# Designing a nanobody against a GreA/GreB domain protein

A loop tryptophan, with its broad ring and hydrogen-bonding nitrogen, is the most distinctive residue of this binding site. It belongs to the target, a transcription elongation factor GreA/GreB C-terminal domain-containing protein from Bacteroidota.

Target sequence: MENKFILLHEDKELLTKALETDRQFTLLSDAEKTGIKNRLANAELVTTADFPNNVSRLYDVITLRNVHLRQNIQYKIVPPDERDDWKGKISAISPFGILLMGVTKGQAIVLQTSKKKKHYVVMEVRNAMYI

Starting nanobody: DVQLVESGGGLVQPGGSLRLSCAASGFSFSEYVMGWFRQAPGKEREFIGAISAGRGSTYYAISERGRFTISRDNSKNTLYLQMNSLRPEDTAVYYCAADLVFFVGGGRGVFEDYWGQGTLVTVSS

Predicted structure:
């Protein structure tokens, strides 16, 4: 049974629009592009009022444990035009970034590349902003 | 089939310049952080610097003295290292590396995903 992830309505709208214009997204393989599009399309949409505080959304800061390296890393999930690898800002429509949307503490994340499978555990989800 | 292949190494005189290339294939190059390392005979591998995914802002190791410039051309899937004012102590095998999940906070330069075979640079009169 595959777990569906939840996504804020506004975040889905923003990211769907970004898919059409982001130049780096267009350079991904067809398999990577299809996977990201399908994940966004299959998300369960939730309103701001109903969105759980412990589930990641755009602009949240996620602490991950890299199981193999036994090291913690942090990422802020951002739209693609705000990507900044030196400040830990990862695009939500990148192959790894899409996996960080809609996650909770304790969740396992597996990133499959062409020759490697990388394992992470979500250690913390922190809401970065209140408006 | 993933490959990183460095080229452009060779013998150069002190004060000279070289440009190294790293040709990449088999992965979505523009999404990867790319890095350069070197290993001199009898020494540990040394991080030189990295260039971010996409447009490619750069980060250089603290020990780097501004003689080297990292660039990338995503349309050619190629990473470059321009080395100027070369000195005998720059003699080393130079390696490129790639990682989707690279974070430089705290100065750590760990690349897990892919490594090239290296190209030898010898700086000698």
């Amino acid at each position: 049974m595959e777990n569906k992830f939840i996504l804020l309505h506004e975040d889905k709208e923003l990211l769907t629009k970004a898919l059409e214009t982001d130049r780096q997204f267009t350079l991904l393989s067809d398999a990577e592009k299809t996977g990201i599009k399908n994940r966004l399309a299959n998300a369960e949409l939730v309103t701001t009022a109903d969105f759980p505080n412990n589930v990641s959304r755009l602009y949240d800061v996620i602490t991950l444990r890299n199981v193999h390296l036994r090291q913690n890393i942090q990422y802020k999930i951002v739209p693609p035009d705000e990507r900044d690898d030196w400040k830990g800002k990862i695009s939500a429509i990148s192959p790894f970034g899409i996996l960080l949307m809609g996650v909770t503490k304790g969740q396992a994340i597996v990133l499959q590349t062409s020759k490697k499978k990388k394992h992470y555990v979500v250690m913390e989800v922190r809401n970065a902003m209140y408006i | 089939d993933v490959q990183l292949v460095e080229s452009g190494g060779g013998l150069v005189q002190p004060g000279g310049s070289l440009r190294l290339s790293c040709a990449a294939s088999g992965f979505s190059f523009s999404e990867y952080v790319m890095g350069w390392f070197r290993q001199a005979p009898g020494k540990e591998r040394e991080f030189i610097g990295a260039i971010s995914a996409g447009r490619g802002s750069t980060y250089y190791a603290i020990s780097e003295r501004g003689r080297f410039t990292i660039s990338r051309d995503n349309s050619k899937n190629t990473l470059y290292l321009q080395m100027n004012s070369l000195r005998p102590e720059d003699t080393a095998v130079y390696y490129c590396a790639a990682d989707l999940v690279f974070f430089v906070g705290g100065g750590r330069g760990v690349f897990e995903d892919y490594w090239g075979q290296g190209t030898l640079v010898t700086v000698s009169s």

All structures and outcomes here are computed, not measured. Residues are numbered sequentially along each chain, without an antibody numbering scheme.

At the start, that tryptophan, W86, is surrounded by residues from the binder's three variable loops: V33 in CDR1; A50, S52, S57 and Y59 in CDR2; and F102 and V104 in CDR3. The binder's acidic D99, E112 and D113 form salt bridges with target K118, while its L100 and V101 cover target L111, Y75 and F96.

Substitutions are always in the binder. Each mutant is built on, and compared with, the best design so far, called the template.

## 1. What does S28I + R108N do?

Prediction: Binding is expected to stay about the same, and the template is kept. In CDR1, S28 grazes target L27, S29 and E32, whereas isoleucine finds no lasting partner. CDR3 position 108 has none before or after. The binder also loses backbone hydrogen bonds involving target R83 and D85, at no evident cost.

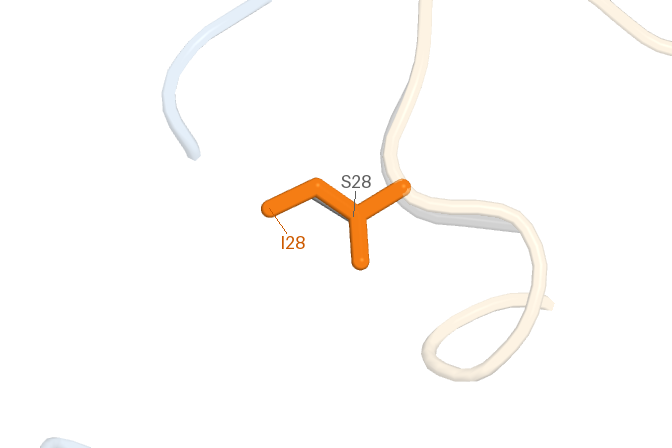
S28I, with the old binder laid onto the new pose, shows the old side chain in gray and the new in orange; target residues, blue in close-ups, are too distant to appear. Only one of the repeated predictions is pictured each time, with dashes for its possible hydrogen bonds; the discussion ignores those that don't recur across predictions.

## 2. How does Y59R + D113Y fare?

Prediction: The pair is predicted to weaken binding. In the template, Y59 rests against target W86 and D113 pairs with target K118. The mutant cannot be placed reliably, so its contacts are unknown. Losing either the aromatic ring at 59 or the charge at 113 could be responsible.

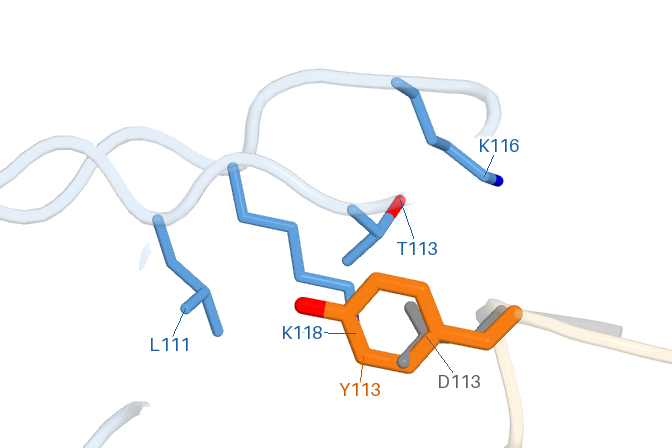
D113Y is shown with target L111, T113, K116 and K118.

## 3. What follows from I51V + D113S?

Prediction: The predicted effect is negative. The template's I51, in CDR2, only brushes target W86, while serine at 113 cannot keep the salt bridge to target K118. That makes the lost acid the likelier cause, but the substitutions are not separated and the mutant's placement is uncertain.

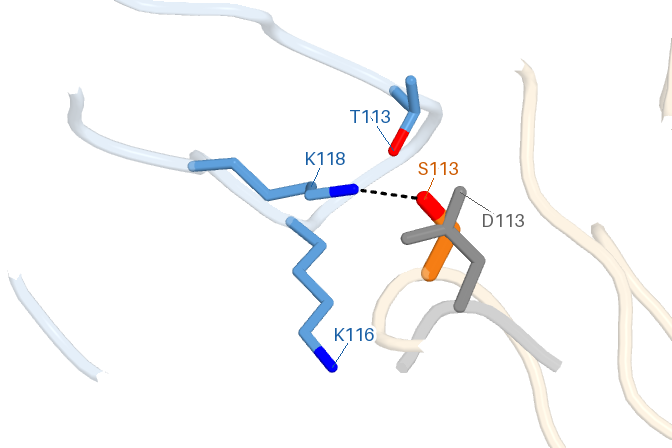
D113S appears beside target T113, K116 and K118.

## 4. Does S30Y + S52F change binding?

Prediction: The predicted effect is neutral, so neither substitution is kept. In CDR1, Y30 turns a glancing contact into packing against target Q24 and L27, with a hydrogen bond to Q24. F52 lies against target D85 and W86, as serine does. Binder V33 and A50 lose their packing there, which may cancel the additions.

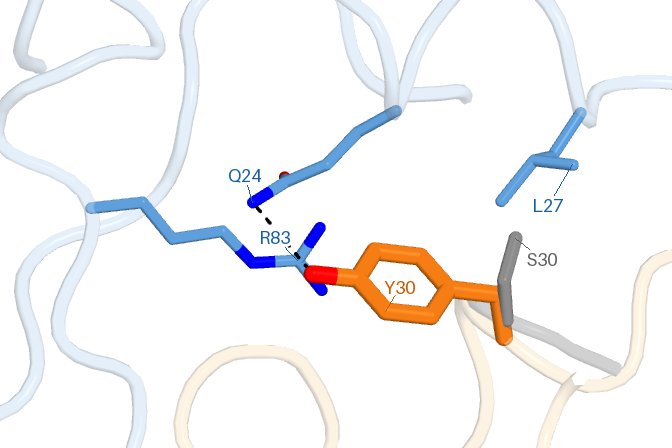
S30Y is shown with target Q24, L27 and R83.

## 5. What happens with S52H + Y114L?

Prediction: This mutant is predicted to destabilize the complex greatly. Histidine replaces the small serine beside target D85 and W86, and leucine removes the CDR3 tyrosine that hydrogen-bonds to target S114. No dependable arrangement emerges, and either substitution could be at fault.

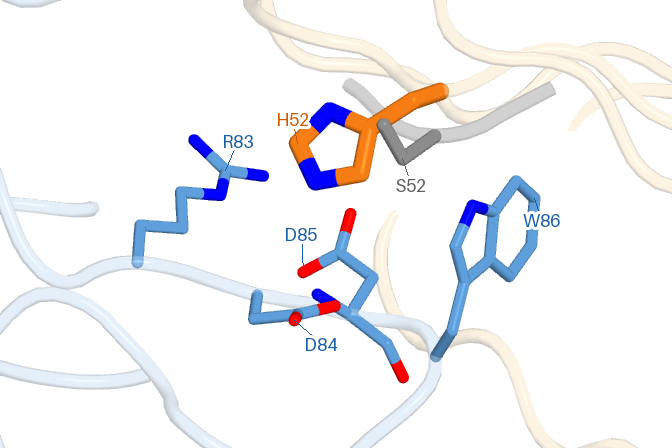
S52H appears with target R83, D84, D85 and W86.

## 6. What is the effect of E31D + A50L?

Prediction: It is a predicted loss. The template's E31, in CDR1, packs against target L28 and forms a salt bridge with target R83, while its A50 touches target W86. Aspartate may fall short, or leucine may crowd the ring, but the mutant's model is too uncertain to tell.

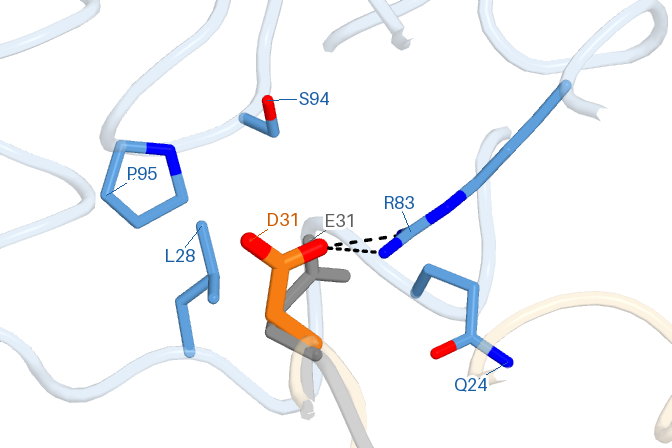
E31D is shown among target Q24, L28, R83, S94 and P95.

## 7. How does V110I compare?

Prediction: No real change is predicted, and valine stays. In CDR3, V110 leans on target L69, while the slightly larger isoleucine makes no consistent contact. This packing therefore seems to contribute little to the current template.

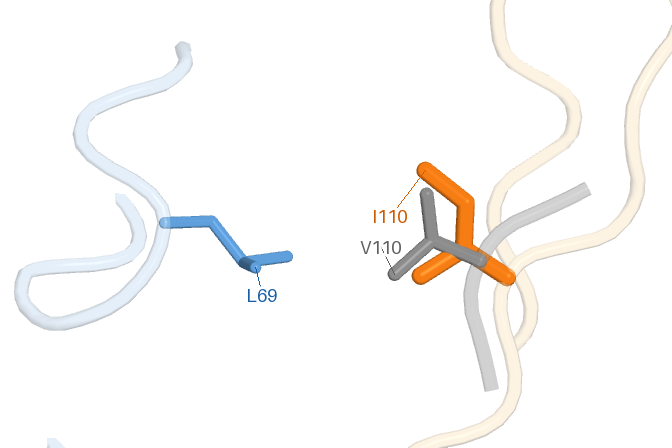
V110I appears next to target L69.

## 8. What does R55Q do?

Prediction: Predicted binding holds level, and the template is unchanged. R55 in CDR2 has no regular partner, and glutamine only skims target Q24. Binder Y114 adds a hydrogen bond to the backbone of target S114 without clear benefit. The positive charge at 55 appears dispensable.

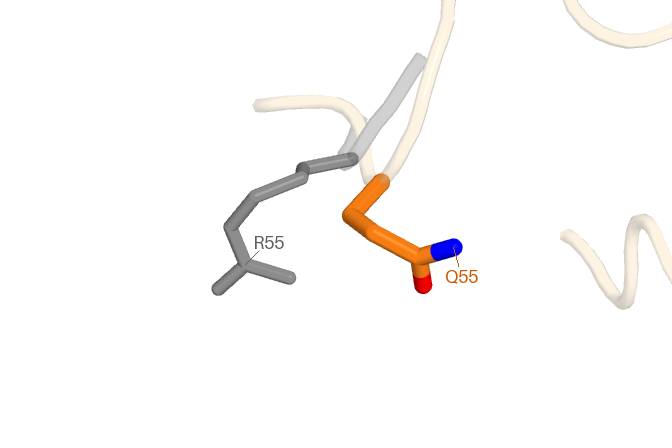
R55Q is shown with no target residue near enough to draw.

## 9. What comes of S52V?

Prediction: Valine is predicted to weaken binding sharply. The template's serine sits against target D85 and W86, and the mutant has no trustworthy bound position. Valine removes a hydroxyl and adds a branch near the backbone, but neither bulk nor lost polarity is a sufficient explanation, since phenylalanine is tolerated alongside S30Y. Position 52 is sensitive for reasons the contacts leave open.

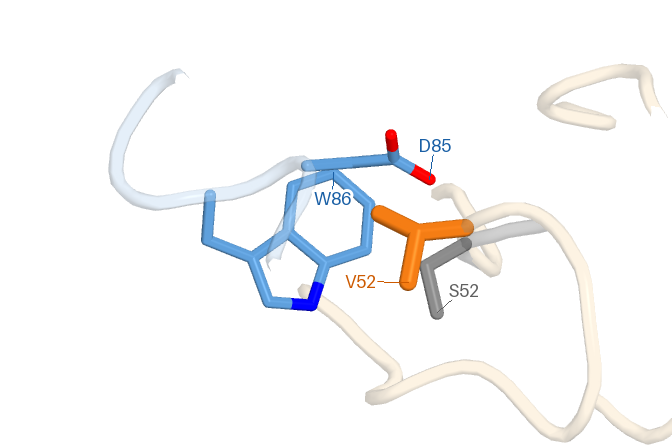
S52V, with the mutant laid onto the template's pose, is shown beside target D85 and W86.

## 10. How does A50F + L100Y + E112Q fare?

Prediction: The result is a large predicted loss. In the template, A50 meets target W86, L100 meets target L111, and E112 bonds to target N66, K116 and K118. The new rings may not fit, and glutamine cannot form the salt bridge to K118. Without a reliable model, these causes cannot be distinguished.

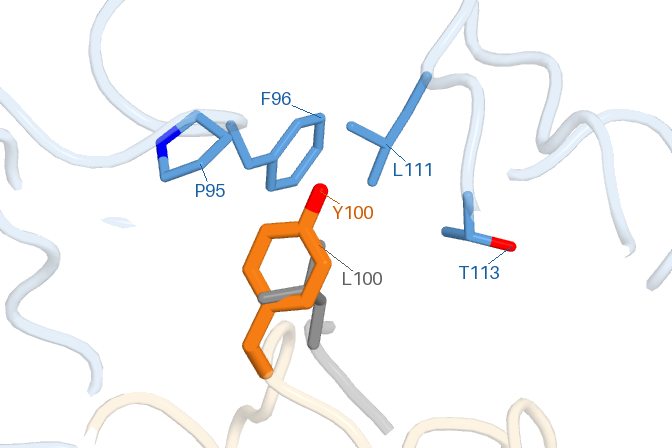
L100Y appears with target P95, F96, L111 and T113.

## 11. What happens with S57V + D99Y?

Prediction: The pair is predicted to destabilize the complex. Valine lacks the hydroxyl with which S57 can hydrogen-bond to target W86, and tyrosine lacks the charge that pairs D99 with target K118. Either loss is a plausible cause, although the new contacts are unresolved.

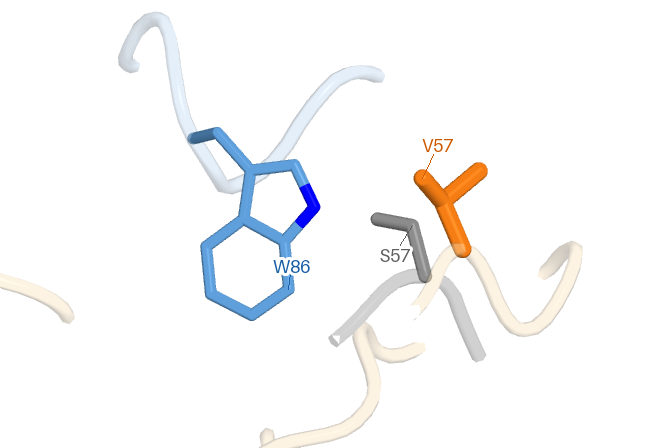
S57V is shown beside target W86.

## 12. Does V104E change binding?

Prediction: It is predicted to strengthen binding, and this mutant becomes the template. V104 packs against target W86, yet glutamate has no settled contact. Elsewhere, binder F103 gains packing against target Q71, and binder Y114 bonds to the backbone of target S114. The benefit looks indirect: a charged side chain that prefers water may let CDR3 settle differently.

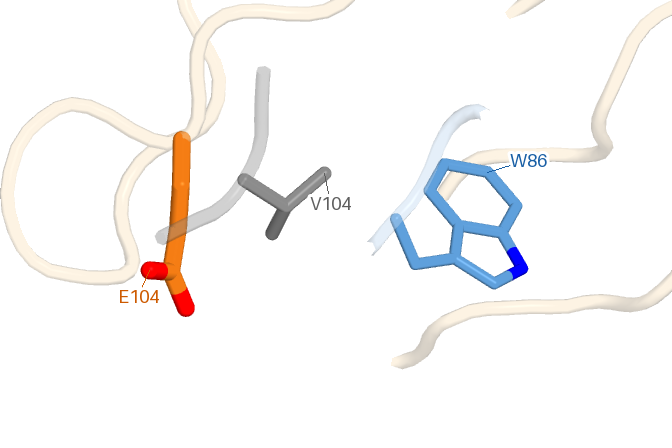
V104E is shown with target W86.

## 13. What follows from R55G + G109V?

Prediction: The predicted effect is positive, and both substitutions are carried forward. Neither position steadily touches the target before or after. Binder F102 gains a backbone hydrogen bond to target Y75. Binder E31 exchanges its bonds with target R83 for one to the backbone of target S29 and approaches the like-charged target E32, which loses a hydrogen bond with binder S28.

Adding a flexible glycine to CDR2 and removing one from CDR3 may reshape the loops, but these mixed contact changes offer no clear explanation.

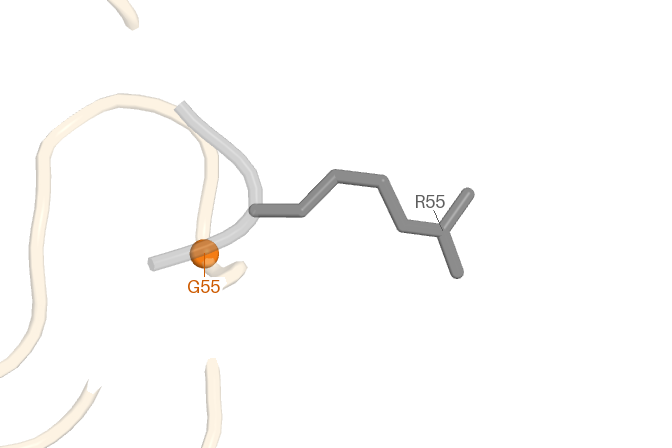
R55G appears with no target residue within drawing range.

## 14. What is the effect of V33I + G54Y?

Prediction: This pair is predicted to stabilize the complex and joins the template. The longer I33 keeps valine's contact with target W86 and also reaches target D85. In CDR2, G54 scarcely meets target Q24, whereas tyrosine packs against both Q24 and L27 on a target helix.

Either substitution could help by filling space at the interface, apparently outweighing the hydrogen bonds to the target backbone that binder E31 and Y114 lose.

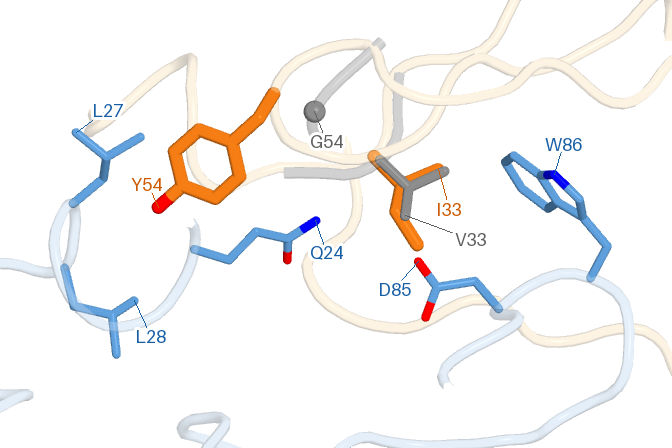
V33I and G54Y are shown with target Q24, L27, L28, D85 and W86.

## 15. How does S52M + Y54N + E104V compare?

Prediction: The predicted effect is strongly negative, so the template stands. M52 still packs against target W86, but N54 gives up the tyrosine's helix packing and only grazes target Q24. Position 104 goes from brushing target I73 to having no stable contact. Binder V101 also leaves target Y75, although binder E112 gains a salt bridge with target K118.

The mutant alters a sensitive serine, removes a ring and reverses a favorable substitution, so all three changes may contribute.

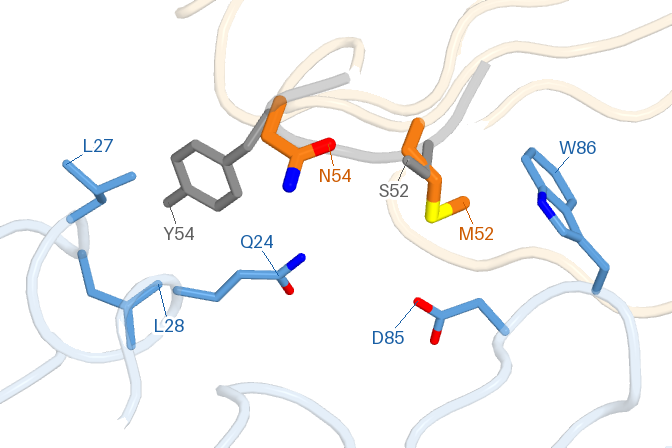
S52M and Y54N appear with target Q24, L27, L28, D85 and W86.

## 16. What comes of F103S + G105I + Y114N?

Prediction: These CDR3 substitutions give a predicted gain and form the new template. F103 lies across target L69, Q71 and I73, whereas serine hydrogen-bonds to target Y75. I105 packs against Q71 and I73 on the target strand, which glycine hardly reaches. N114 keeps the tyrosine's contact with target K115.

Binder F27 and Y32 also gain contact with target S114, while binder D113 loses its salt bridge to target K118. Isoleucine may take over some of the phenylalanine's packing while serine adds a polar bond, but the credit belongs to the set.

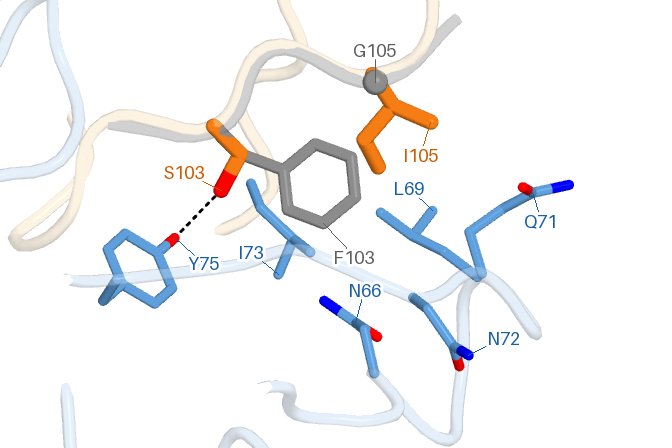
F103S and G105I are shown with target N66, L69, Q71, N72, I73 and Y75.

## 17. What does Y54Q + S103M do?

Prediction: Binding is predicted to weaken, and the template is kept. Q54 retains the tyrosine's packing against target Q24 but not L27. M103 trades the hydrogen bond to target Y75 for packing against target L69 and I73. Binder Y32, V110 and D113 also lose contacts. The new nonpolar packing seems insufficient to offset these losses.

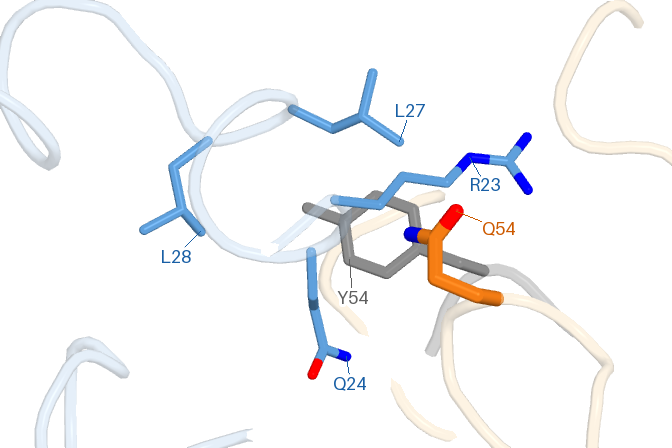
Y54Q appears with target R23, Q24, L27 and L28.

## The resulting design

Mutant 16 is the best overall, with predicted binding far stronger than at the start and a confidently modelled interface. It carries V33I + G54Y + R55G + F103S + V104E + G105I + G109V + Y114N.

Final sequence: DVQLVESGGGLVQPGGSLRLSCAASGFSFSEYIMGWFRQAPGKEREFIGAISAYGGSTYYAISERGRFTISRDNSKNTLYLQMNSLRPEDTAVYYCAADLVFSEIGGRVVFEDNWGQGTLVTVSS

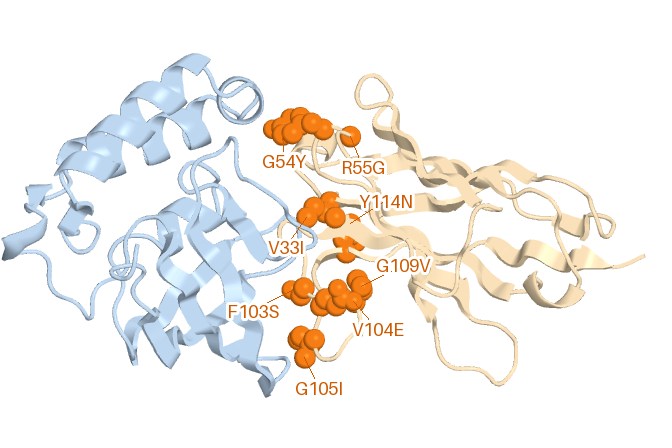
The whole final complex shows the target in pale blue and the binder in pale orange, with side chains that differ from the start as orange spheres.

## What this target wants from a binder

The predictions favor enclosing target W86 with nonpolar and aromatic side chains at binder I33, Y59 and F102, small ones at A50 and S52, and a hydrogen-bonding serine at 57. On the target helix, they favor a ring at binder position 54 that spans target Q24 and L27, although that substitution is never tested alone.

In CDR3, the favored design places hydrophobic L100, V101 and I105 against target L111, Y75, F96 and I73, with a small polar residue at binder 103 bonding to target Y75. The binder's acidic D99 and E112 pair with target K118, and its D113 hydrogen-bonds along the target loop from T113 to K116. Residues with little direct contact matter too: the binder is predicted to do better with E104, and with G55 and V109 together.

The predictions argue most directly against valine at binder position 52. Evidence from combined substitutions also discourages enlarging the binder's A50, replacing its Y54 with an amide side chain, or removing its acids at 99, 112 and 113.